# Fitting an antibody Fv to an aromatic loop on a HypC-family chaperone

A loop that displays tryptophan and phenylalanine side by side poses a mixed chemical problem. The rings offer nonpolar surface to bury, but the backbone beneath them is polar, and acidic and basic side chains lie close by. A binder has to cover the rings without stranding polar groups away from water. The target here, a HypC/HybG/HupF family hydrogenase formation chaperone from Vogesella, presents such a site.

Target sequence: MCMGTPMQVVSPGWFSARCRDRDGSLVDIDTRLLGEVAAGQWLLVFTGAARELLDDTRAAHILAAITALEAALAGHYQPEQHFADLHHREPQLPPHLQALLTPTPPSS

Starting Fv: VH: QITLKESGPTLVKPTQTLTLTCTFSGFIMNTASIGISWIRQPPGKALEWLALITGFDDKRNNPSLKSRLTVTKDTSKNQVVLTMTNMDPVDTATYYCARFDEFIGFDYWGQGTLVTVSS VL: DIQMTQSPSSLSTSVGDRVTITCRASQGVDKYLAWYQQKPGKAPKLLIYEADTLQSGVASRFSGSGSGTDFTFTISSLQPEDVATYFCQQLYNKHATFGQGTKLEIK

Modelled complex:
Amino acid sequence: MCMGTPMQVVSPGWFSARCRDRDGSLVDIDTRLLGEVAAGQWLLVFTGAARELLDDTRAAHILAAITALEAALAGHYQPEQHFADLHHREPQLPPHLQALLTPTPPSS
Amino acid sequence: QITLKESGPTLVKPTQTLTLTCTFSGFIMNTASIGISWIRQPPGKALEWLALITGFDDKRNNPSLKSRLTVTKDTSKNQVVLTMTNMDPVDTATYYCARFDEFIGFDYWGQGTLVTVSS
Amino acid sequence: DIQMTQSPSSLSTSVGDRVTITCRASQGVDKYLAWYQQKPGKAPKLLIYEADTLQSGVASRFSGSGSGTDFTFTISSLQPEDVATYFCQQLYNKHATFGQGTKLEIK
């Protein structure tokens, strides 16, 4: 999943904050881009780092959107339903990026 | 099983640069919340925090000493190095390295090394 | 910078007595306060963090309380092995600052 995840600060630290993830687990999130954060604040987290502060309404909306996307992806694979038509509309990678799908790490 | 050990010279002359190495085992410095800190204690006196470095290479120095202190790490060797310039007899102390956890404090300490600064 | 003032500077009491040591911060440090025990010739040992949380493996006779500027460390029933110097330490202001210590002795 490439989208950010809202997490709520439990304990702020010097360079990170201990936050609660969607599954209830505690994780340490790099907060250096935001500076000081406080317990109870919502953070938009991507790849272990906080990108922005969220108010309660935005956090709830993003969490609902993540849940809906996960449900859609779990139900999207239906081989008997027009799957060939959807394949025709799939975007294709430019040729220079297709070479990056080999075992070497992809570039940007 | 977490251990830390200080190594380096026990005697330096005034104006020289002190270099101390902390070798640690039993944990990995791979987050922003865990690091190694240097703390000193002059004989019979209070502890004084010097510097720290985290797994993400974030650094903090005691502001009263910051121009004299450099901290670096080599995670492939499980080592952190303190460099302190322009040593003076008042810098005579036991120097400790300790694991820094930004939510807890200094939860594991080395045994310390006494550094004497005299001519 | 945040100064940590401990009192008393030394204390002499009897085995089995309740021991109380206080620590005052020059500014609020929330609950980011730790207590250490240091025996002669040894490194400090962390006893309590976040003002009132016992470190793993620390005896239950040790406790801490407080928040903001005023903190208390207590030994509920002094044991002979508790003879040491005790230090408080704050972690709030992105600097670590230690108190001057309290030397505890047995009469």

Every structure and outcome below is a computational prediction, and none is a laboratory measurement. Binder residues are marked VH or VL and numbered sequentially along each chain, not by an antibody scheme. Unmarked residues belong to the target.

The site comprises loop residues Gly13, Trp14, Phe15 and Glu36, strand residues Ser11, Pro12, Ser16, Ala17, Arg18, Asp28 and Asp30, and Arg32 on a helix. Each variant is built from and compared with the reference, the best design so far, which is at first the starting Fv.

## 1. VH position 54

The edit is VH Thr54→Leu in CDR-H2, where the threonine rests against Phe15. It leaves the predicted hold on the target looser, so the starting Fv remains the reference.

The variant cannot be placed reliably on the target, so no contacts explain the loss. Leucine is longer than threonine and lacks its hydroxyl, and it may fit poorly among these particular neighbours.

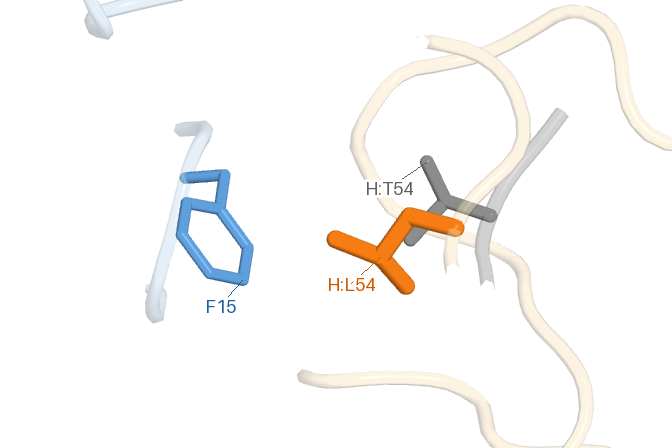
VH Thr54→Leu is shown with the old side chain in gray, the new one in orange and target Phe15 in blue. In every panel, a dashed line is a polar contact in that particular model; the text goes by what most predictions agree on, which may be fewer bonds.

## 2. VH positions 35 and 60, VL position 93

This variant combines VH Gly35→Ser in CDR-H1, VH Arg60→Ala in CDR-H2 and VL Asn93→Lys in CDR-L3. The arginine lies against Trp14 and Phe15, while the other two residues make no lasting contact. Binding is predicted to improve, and all three edits enter the reference.

VL Lys93 forms a salt bridge with Glu36, VH Ala60 still touches Trp14, and VH Ser35 stays out of steady contact. Phe15 gains VH Ala32 and VL Lys94 as partners, although VL Leu91 stops packing against Trp14. The new charge pair may help, as may clearing a bulky cation from beside the rings, but the effects cannot be separated.

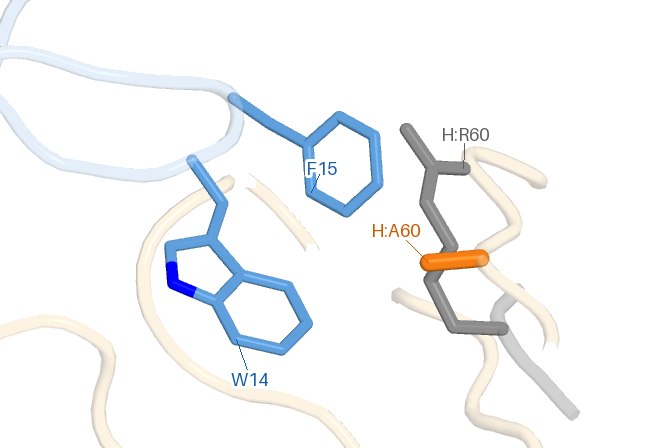
VH Arg60→Ala is shown beside target Trp14 and Phe15.

## 3. VH positions 58 and 103, VL position 92

VH Asp58→Tyr replaces a CDR-H2 residue that touches Phe15 and forms a salt bridge with Arg32. VH Phe103→Ala removes a CDR-H3 ring lying across Ser11, Gly13, Ala17 and Arg18, and VL Tyr92→Phe alters a CDR-L3 residue that grazes Trp14. The predicted effect on binding is strongly unfavorable, and the reference stands.

No dependable bound structure emerges. Losing the charge pair, the broad cover of the ring or both is a plausible cause.

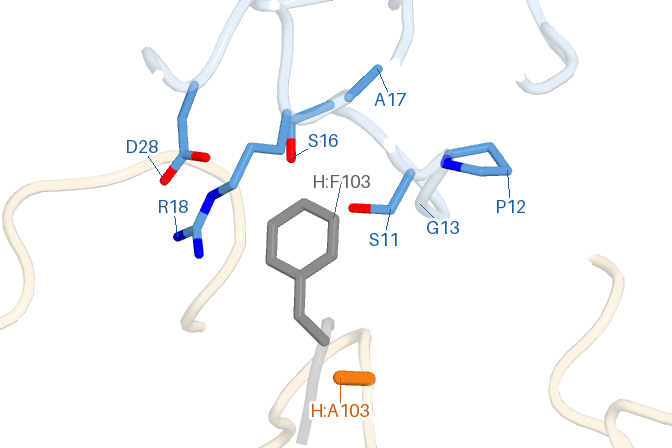
VH Phe103→Ala is shown with target residues including Ser11, Gly13, Ala17 and Arg18.

## 4. VH positions 58 and 102, VL position 93

The edits are VH Asp58→Met, VH Glu102→Val and VL Lys93→Tyr. The aspartate pairs with Arg32 and the lysine with Glu36. The glutamate, in CDR-H3, hydrogen-bonds to the backbone of Trp14, Phe15 and Ser16 and to the Ser16 side chain. Grafting these edits onto the reference greatly loosens its modelled grip, and none is kept.

The binding geometry is uncertain. All three edits remove a charge, and valine's side chain cannot accept hydrogen bonds, which probably leaves the loop backbone short of a partner.

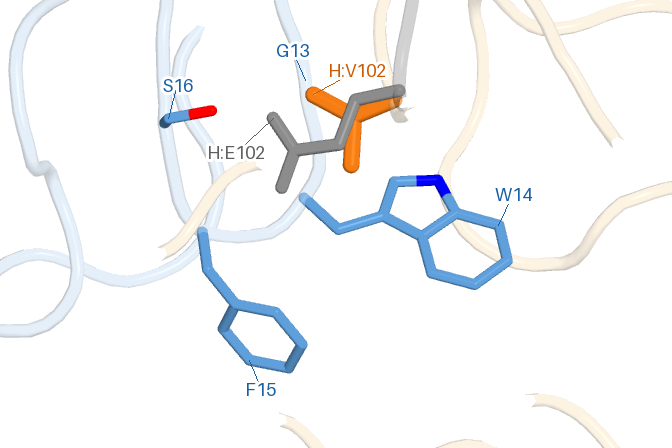
VH Glu102→Val is shown against target Gly13, Trp14, Phe15 and Ser16.

## 5. VH position 33

VH Ser33→Arg lengthens a CDR-H1 residue that only brushes Ser16 and Asp28. According to the prediction, this variant binds better than the reference, which it replaces.

The arginine forms a salt bridge with Asp28. Elsewhere, VL Glu50 pairs with Arg18, VH Ala32 meets Arg32 and VH Phe103 extends onto Pro12. The gain belongs to this single edit, probably because a long cation reaches a carboxylate that serine can hardly touch and settles the neighbouring loops.

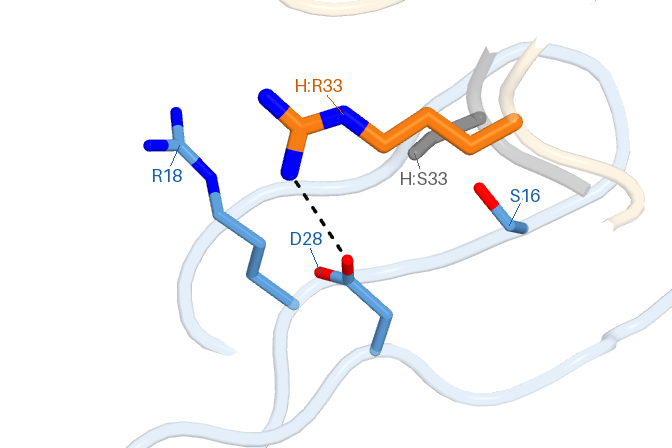
VH Ser33→Arg is shown near target Ser16, Arg18 and Asp28.

## 6. VH positions 56 and 103, VL position 32

VH Phe56→Trp enlarges a CDR-H2 ring that leans on Arg32. VH Phe103→Asp replaces the ring covering the patch around Pro12 and Ala17, and VL Tyr32→Ile changes a CDR-L1 residue that hydrogen-bonds to the Pro12 backbone. Relative to the reference, these edits make the predicted interaction much weaker, and they are dropped.

There is no trustworthy pose to inspect. Aspartate might seem a match for nearby Arg18, but it offers little nonpolar surface and is costly to bury. The other two edits may add to the loss.

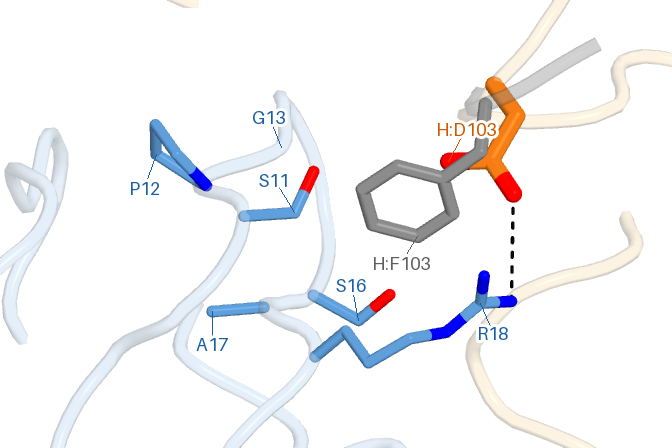
VH Phe103→Asp is shown with target residues including Ser11, Pro12, Ala17 and Arg18.

## 7. VH positions 59 and 100, VL position 94

VH Lys59→Glu reverses a CDR-H2 charge at the fringe of Phe15. VH Phe100→Val shrinks a CDR-H3 neighbour of Trp14, and VL Lys94→Val shortens a CDR-L3 side chain that lies along both target rings. The edits leave the computed hold looser, so the reference is unchanged.

Both valines still touch Trp14, but VL Val94 misses Phe15, and VH Glu59 has no stable contact. VH Trp49 in the framework and VH Ala60 lose Trp14, and VL Tyr32 loses its bond to Pro12. Smaller side chains may let the loop sit differently in its pocket.

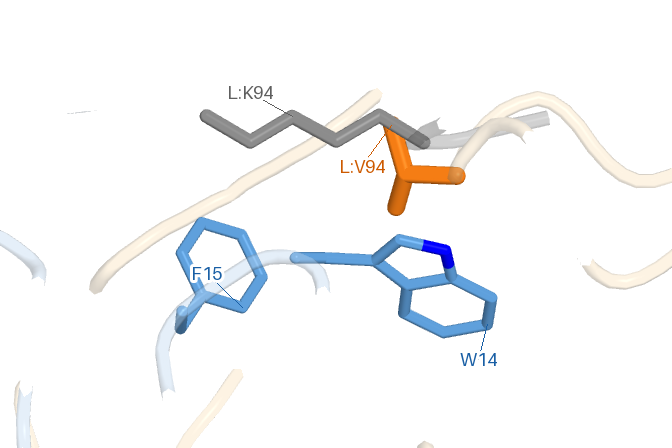
VL Lys94→Val is shown beside target Trp14 and Phe15.

## 8. VH position 33, VL positions 91 and 95

VH Arg33→Ser removes the partner of Asp28. In CDR-L3, VL Leu91→Ser changes a residue whose backbone hydrogen-bonds to Trp14, and VL His95→Ser changes one that skims the same ring. Predicted binding persists about unchanged, and the reference is retained.

The salt bridge disappears, and VH Phe103 trades Pro12 for Asp28. VL Ser91 keeps the backbone bond and also packs against Trp14, while VL Ser95 remains marginal. The VL edits may offset the lost charge pair, which appears useful but dispensable.

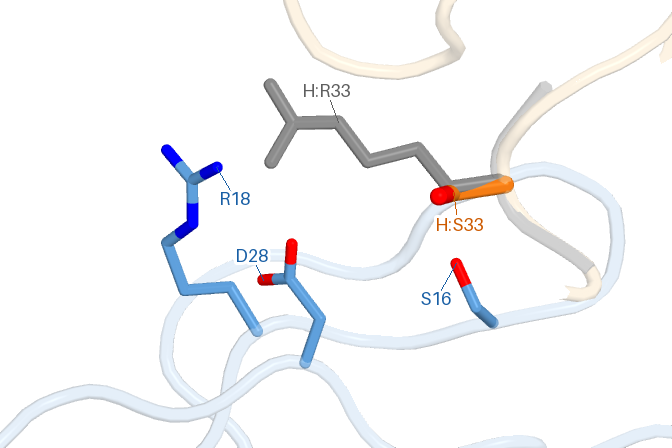
VH Arg33→Ser is shown near target Ser16, Arg18 and Asp28.

## 9. VH position 54, VL positions 91 and 93

Here VH Thr54→Leu comes with VL Leu91→Trp and VL Lys93→Ser. The threonine touches Phe15, and VL Leu91 bonds to Trp14 through its backbone. In the current reference, the lysine only grazes Trp14 and Glu36. The computed effect on binding is favorable, and this variant becomes the reference.

VL Trp91 preserves the backbone bond and adds packing against Trp14. VH Leu54 rests on Phe15, and VL Ser93 stays peripheral. Since the leucine edit alone is unfavorable in variant 1, the added aromatic surface is a tempting explanation, but no variant isolates it, and leucine may suit its changed surroundings better.

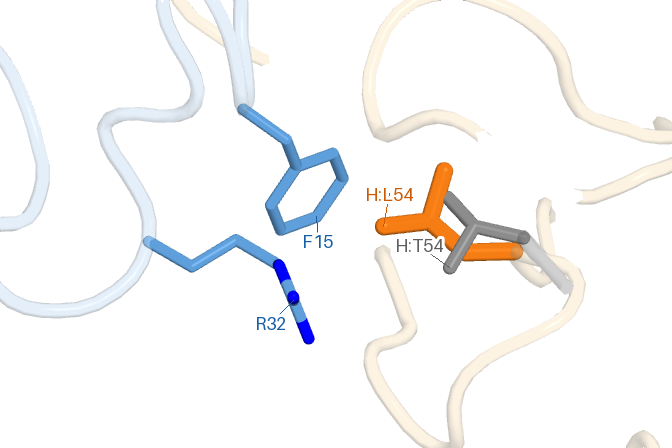
VH Thr54→Leu is shown with target Phe15 and Arg32.

## 10. VH positions 58, 60 and 103

VH Asp58→Leu removes the charge facing Arg32, VH Ala60→Lys lengthens a neighbour of Trp14, and VH Phe103→Gln replaces the ring over Pro12 and Ala17. Adding these edits to the reference sharply loosens its predicted grip, and they are discarded.

The complex cannot be modelled with confidence. Leucine cannot form a salt bridge, lysine may crowd Trp14, and flexible, polar glutamine is probably a poor substitute for a flat ring.

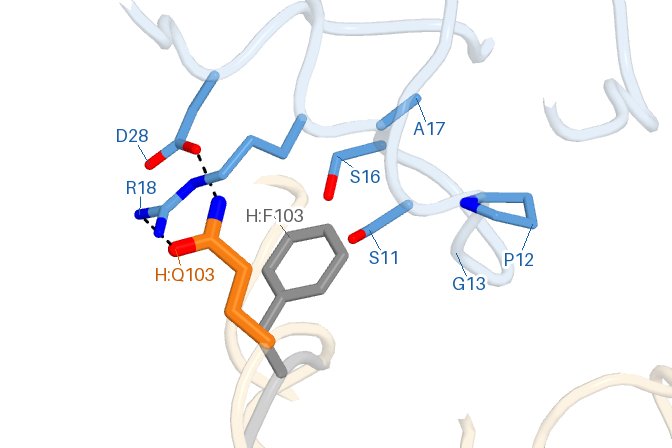
VH Phe103→Gln is shown with target residues including Pro12, Ala17, Arg18 and Asp28.

## 11. VH positions 59 and 103, VL position 92

The edits are VH Lys59→Ser, VH Phe103→Ser and VL Tyr92→Arg. The lysine and tyrosine lie just within reach of Phe15 and Trp14 respectively, whereas the phenylalanine covers Ser11, Pro12, Gly13, Ala17 and Arg18. According to the prediction, the variant binds far worse than the reference, which stays in place.

No reliable pose results. Because the other two positions are peripheral, suspicion falls mainly on the missing VH ring, although a new arginine near Trp14 could also interfere.

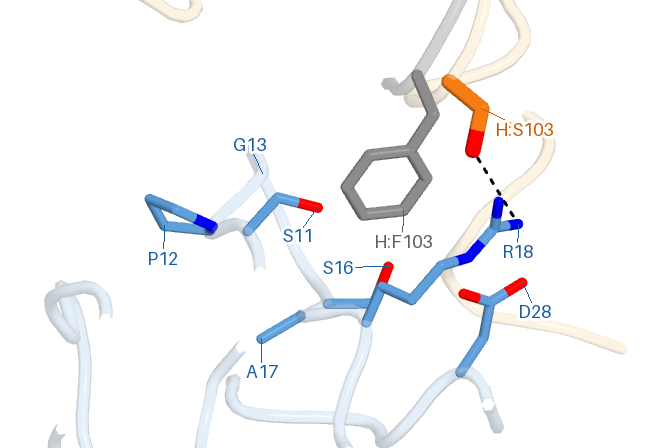
VH Phe103→Ser is shown with target residues including Ser11, Pro12, Gly13, Ala17 and Arg18.

## 12. VH positions 33 and 102, VL position 94

VH Arg33→Ser takes away the partner of Asp28, VH Glu102→Asp shortens the acid that holds the loop backbone, and VL Lys94→Tyr alters a contact with Trp14 and Phe15. Relative to the reference, the modelled interaction is weaker, and the edits are not carried forward.

VH Asp102 keeps the hydrogen bonds but no longer packs against Phe15, while VL Tyr94 touches both rings. The Asp28 bridge is gone, VH Trp49 and VH Ala60 lose Trp14, and Phe15 exchanges VH Asp58 for VH Leu52. A shorter acid may preserve its bonds only by shifting the loop, though the other edits could share the blame.

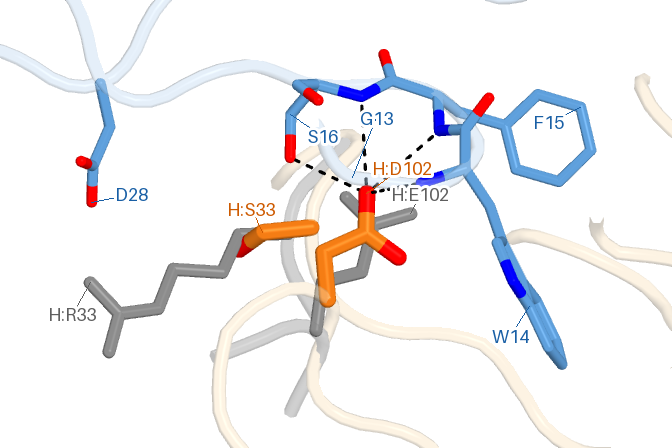
VH Glu102→Asp and VH Arg33→Ser are shown with target Gly13 through Ser16 and Asp28.

## 13. VH positions 100 and 102, VL position 93

VH Phe100→Met changes a wall of the Trp14 pocket, VH Glu102→Tyr replaces the backbone-binding carboxylate, and VL Ser93→Asn alters a glancing contact with Trp14 and Glu36. Together they leave the expected hold far looser, and the reference stands.

The variant has no well-defined placement. Tyrosine is probably too bulky here, and its hydroxyl is unlikely to reproduce the hydrogen bonding of a carboxylate. Methionine may also support Trp14 less firmly than a ring.

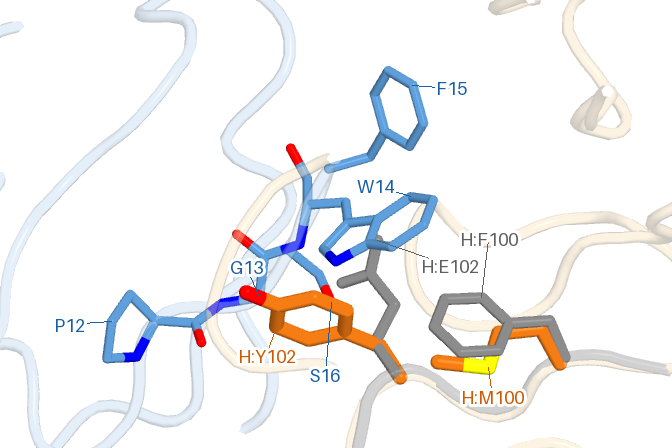
VH Glu102→Tyr and VH Phe100→Met are laid onto the earlier design's pose beside target Pro12 through Ser16.

## 14. VH positions 59 and 102, VL position 93

This variant carries VH Lys59→Val, VH Glu102→Ala and VL Ser93→Lys. The glutamate bonds to the stretch from Trp14 to Ser16, while the old lysine merely brushes Phe15 and the serine skims Trp14 and Glu36. Binding is predicted to deteriorate greatly, so the edits are dropped.

VH Ala102 makes none of those hydrogen bonds and hardly reaches the loop, and VH Val59 stays marginal. VL Lys93 gains a salt bridge with Glu36 and a backbone hydrogen bond to Trp14. These additions apparently cannot repay the loss of the carboxylate.

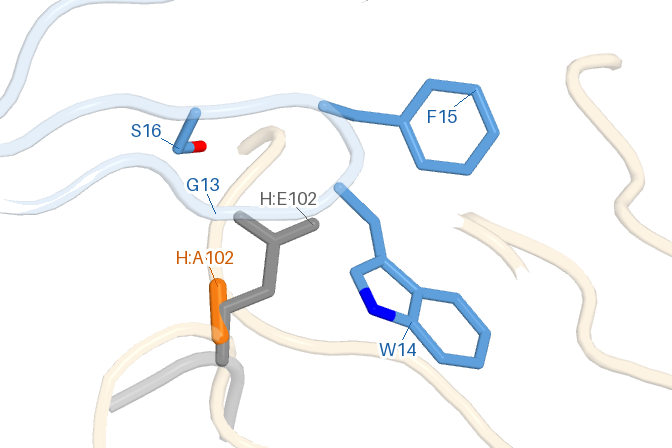
VH Glu102→Ala is shown against target Gly13, Trp14, Phe15 and Ser16.

## 15. VH positions 52 and 103, VL position 32

VH Leu52→Val trims a CDR-H2 contact with Trp14. VH Phe103→Tyr adds a hydroxyl to the ring over Pro12 and Ala17, and VL Tyr32→Phe removes one from the residue bonded to the Pro12 backbone. The predicted effect on binding is strongly unfavorable, and the reference is kept.

VH Tyr103 lies against Arg18 and Asp28, giving up Ser11, Pro12, Gly13 and Ala17. VL Phe32 touches Ser11 but loses the hydrogen bond. VH Val52 meets both target rings, yet VH Ala60 loses Trp14 and VL Lys94 loses Phe15. The added hydroxyl may draw its ring toward polar neighbours just as the Pro12 anchor is lost, a reminder that conservative edits can add up.

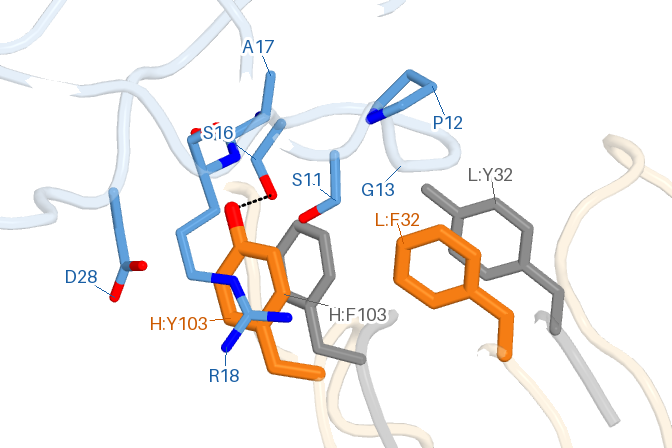
VH Phe103→Tyr and VL Tyr32→Phe are shown with target residues including Ser11, Pro12, Arg18 and Asp28.

## The resulting design

Variant 9 is the best overall and is predicted to bind far better than the starting Fv, with a confidently modelled interface. It differs from the start by VH Ser33→Arg, VH Gly35→Ser, VH Thr54→Leu, VH Arg60→Ala, VL Leu91→Trp and VL Asn93→Ser.

Final Fv: VH: QITLKESGPTLVKPTQTLTLTCTFSGFIMNTARISISWIRQPPGKALEWLALILGFDDKANNPSLKSRLTVTKDTSKNQVVLTMTNMDPVDTATYYCARFDEFIGFDYWGQGTLVTVSS VL: DIQMTQSPSSLSTSVGDRVTITCRASQGVDKYLAWYQQKPGKAPKLLIYEADTLQSGVASRFSGSGSGTDFTFTISSLQPEDVATYFCQQWYSKHATFGQGTKLEIK

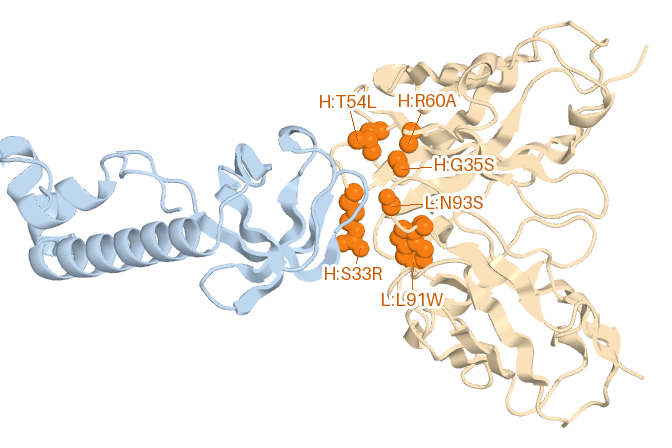
The whole final complex is shown with the target in pale blue, the binder in pale orange and the side chains that differ from the start as orange spheres.

## What this target wants from a binder

The predictions most consistently favor glutamate at VH 102, bonded to the backbone from Trp14 to Ser16, and phenylalanine at VH 103, spread over the patch around Pro12 and Ala17. Every variant lacking that carboxylate or that phenylalanine fares far worse, although neither position is edited alone. The variant with aspartate at VH 102 suffers less.

Around Trp14 and Phe15, they favor a largely nonpolar enclosure: aromatic rings at VH 49, VH 100 and VL 91, leucine at VH 52, a small residue at VH 60 and the long chain of lysine at VL 94. The value of leucine at VH 54 is unsettled and may depend on its neighbours.

At the rim, they favor complementary polar groups, with VH Arg33 facing Asp28, VH Asp58 facing Arg32, VL Glu50 facing Arg18 and VL Tyr32 bonded to Pro12. A salt bridge to Glu36 appears optional. The predictions argue against shrinking the walls of the Trp14 pocket, placing a small or polar residue (even tyrosine) at VH 103, and giving up the central hydrogen bonds in exchange for a charge pair at the edge.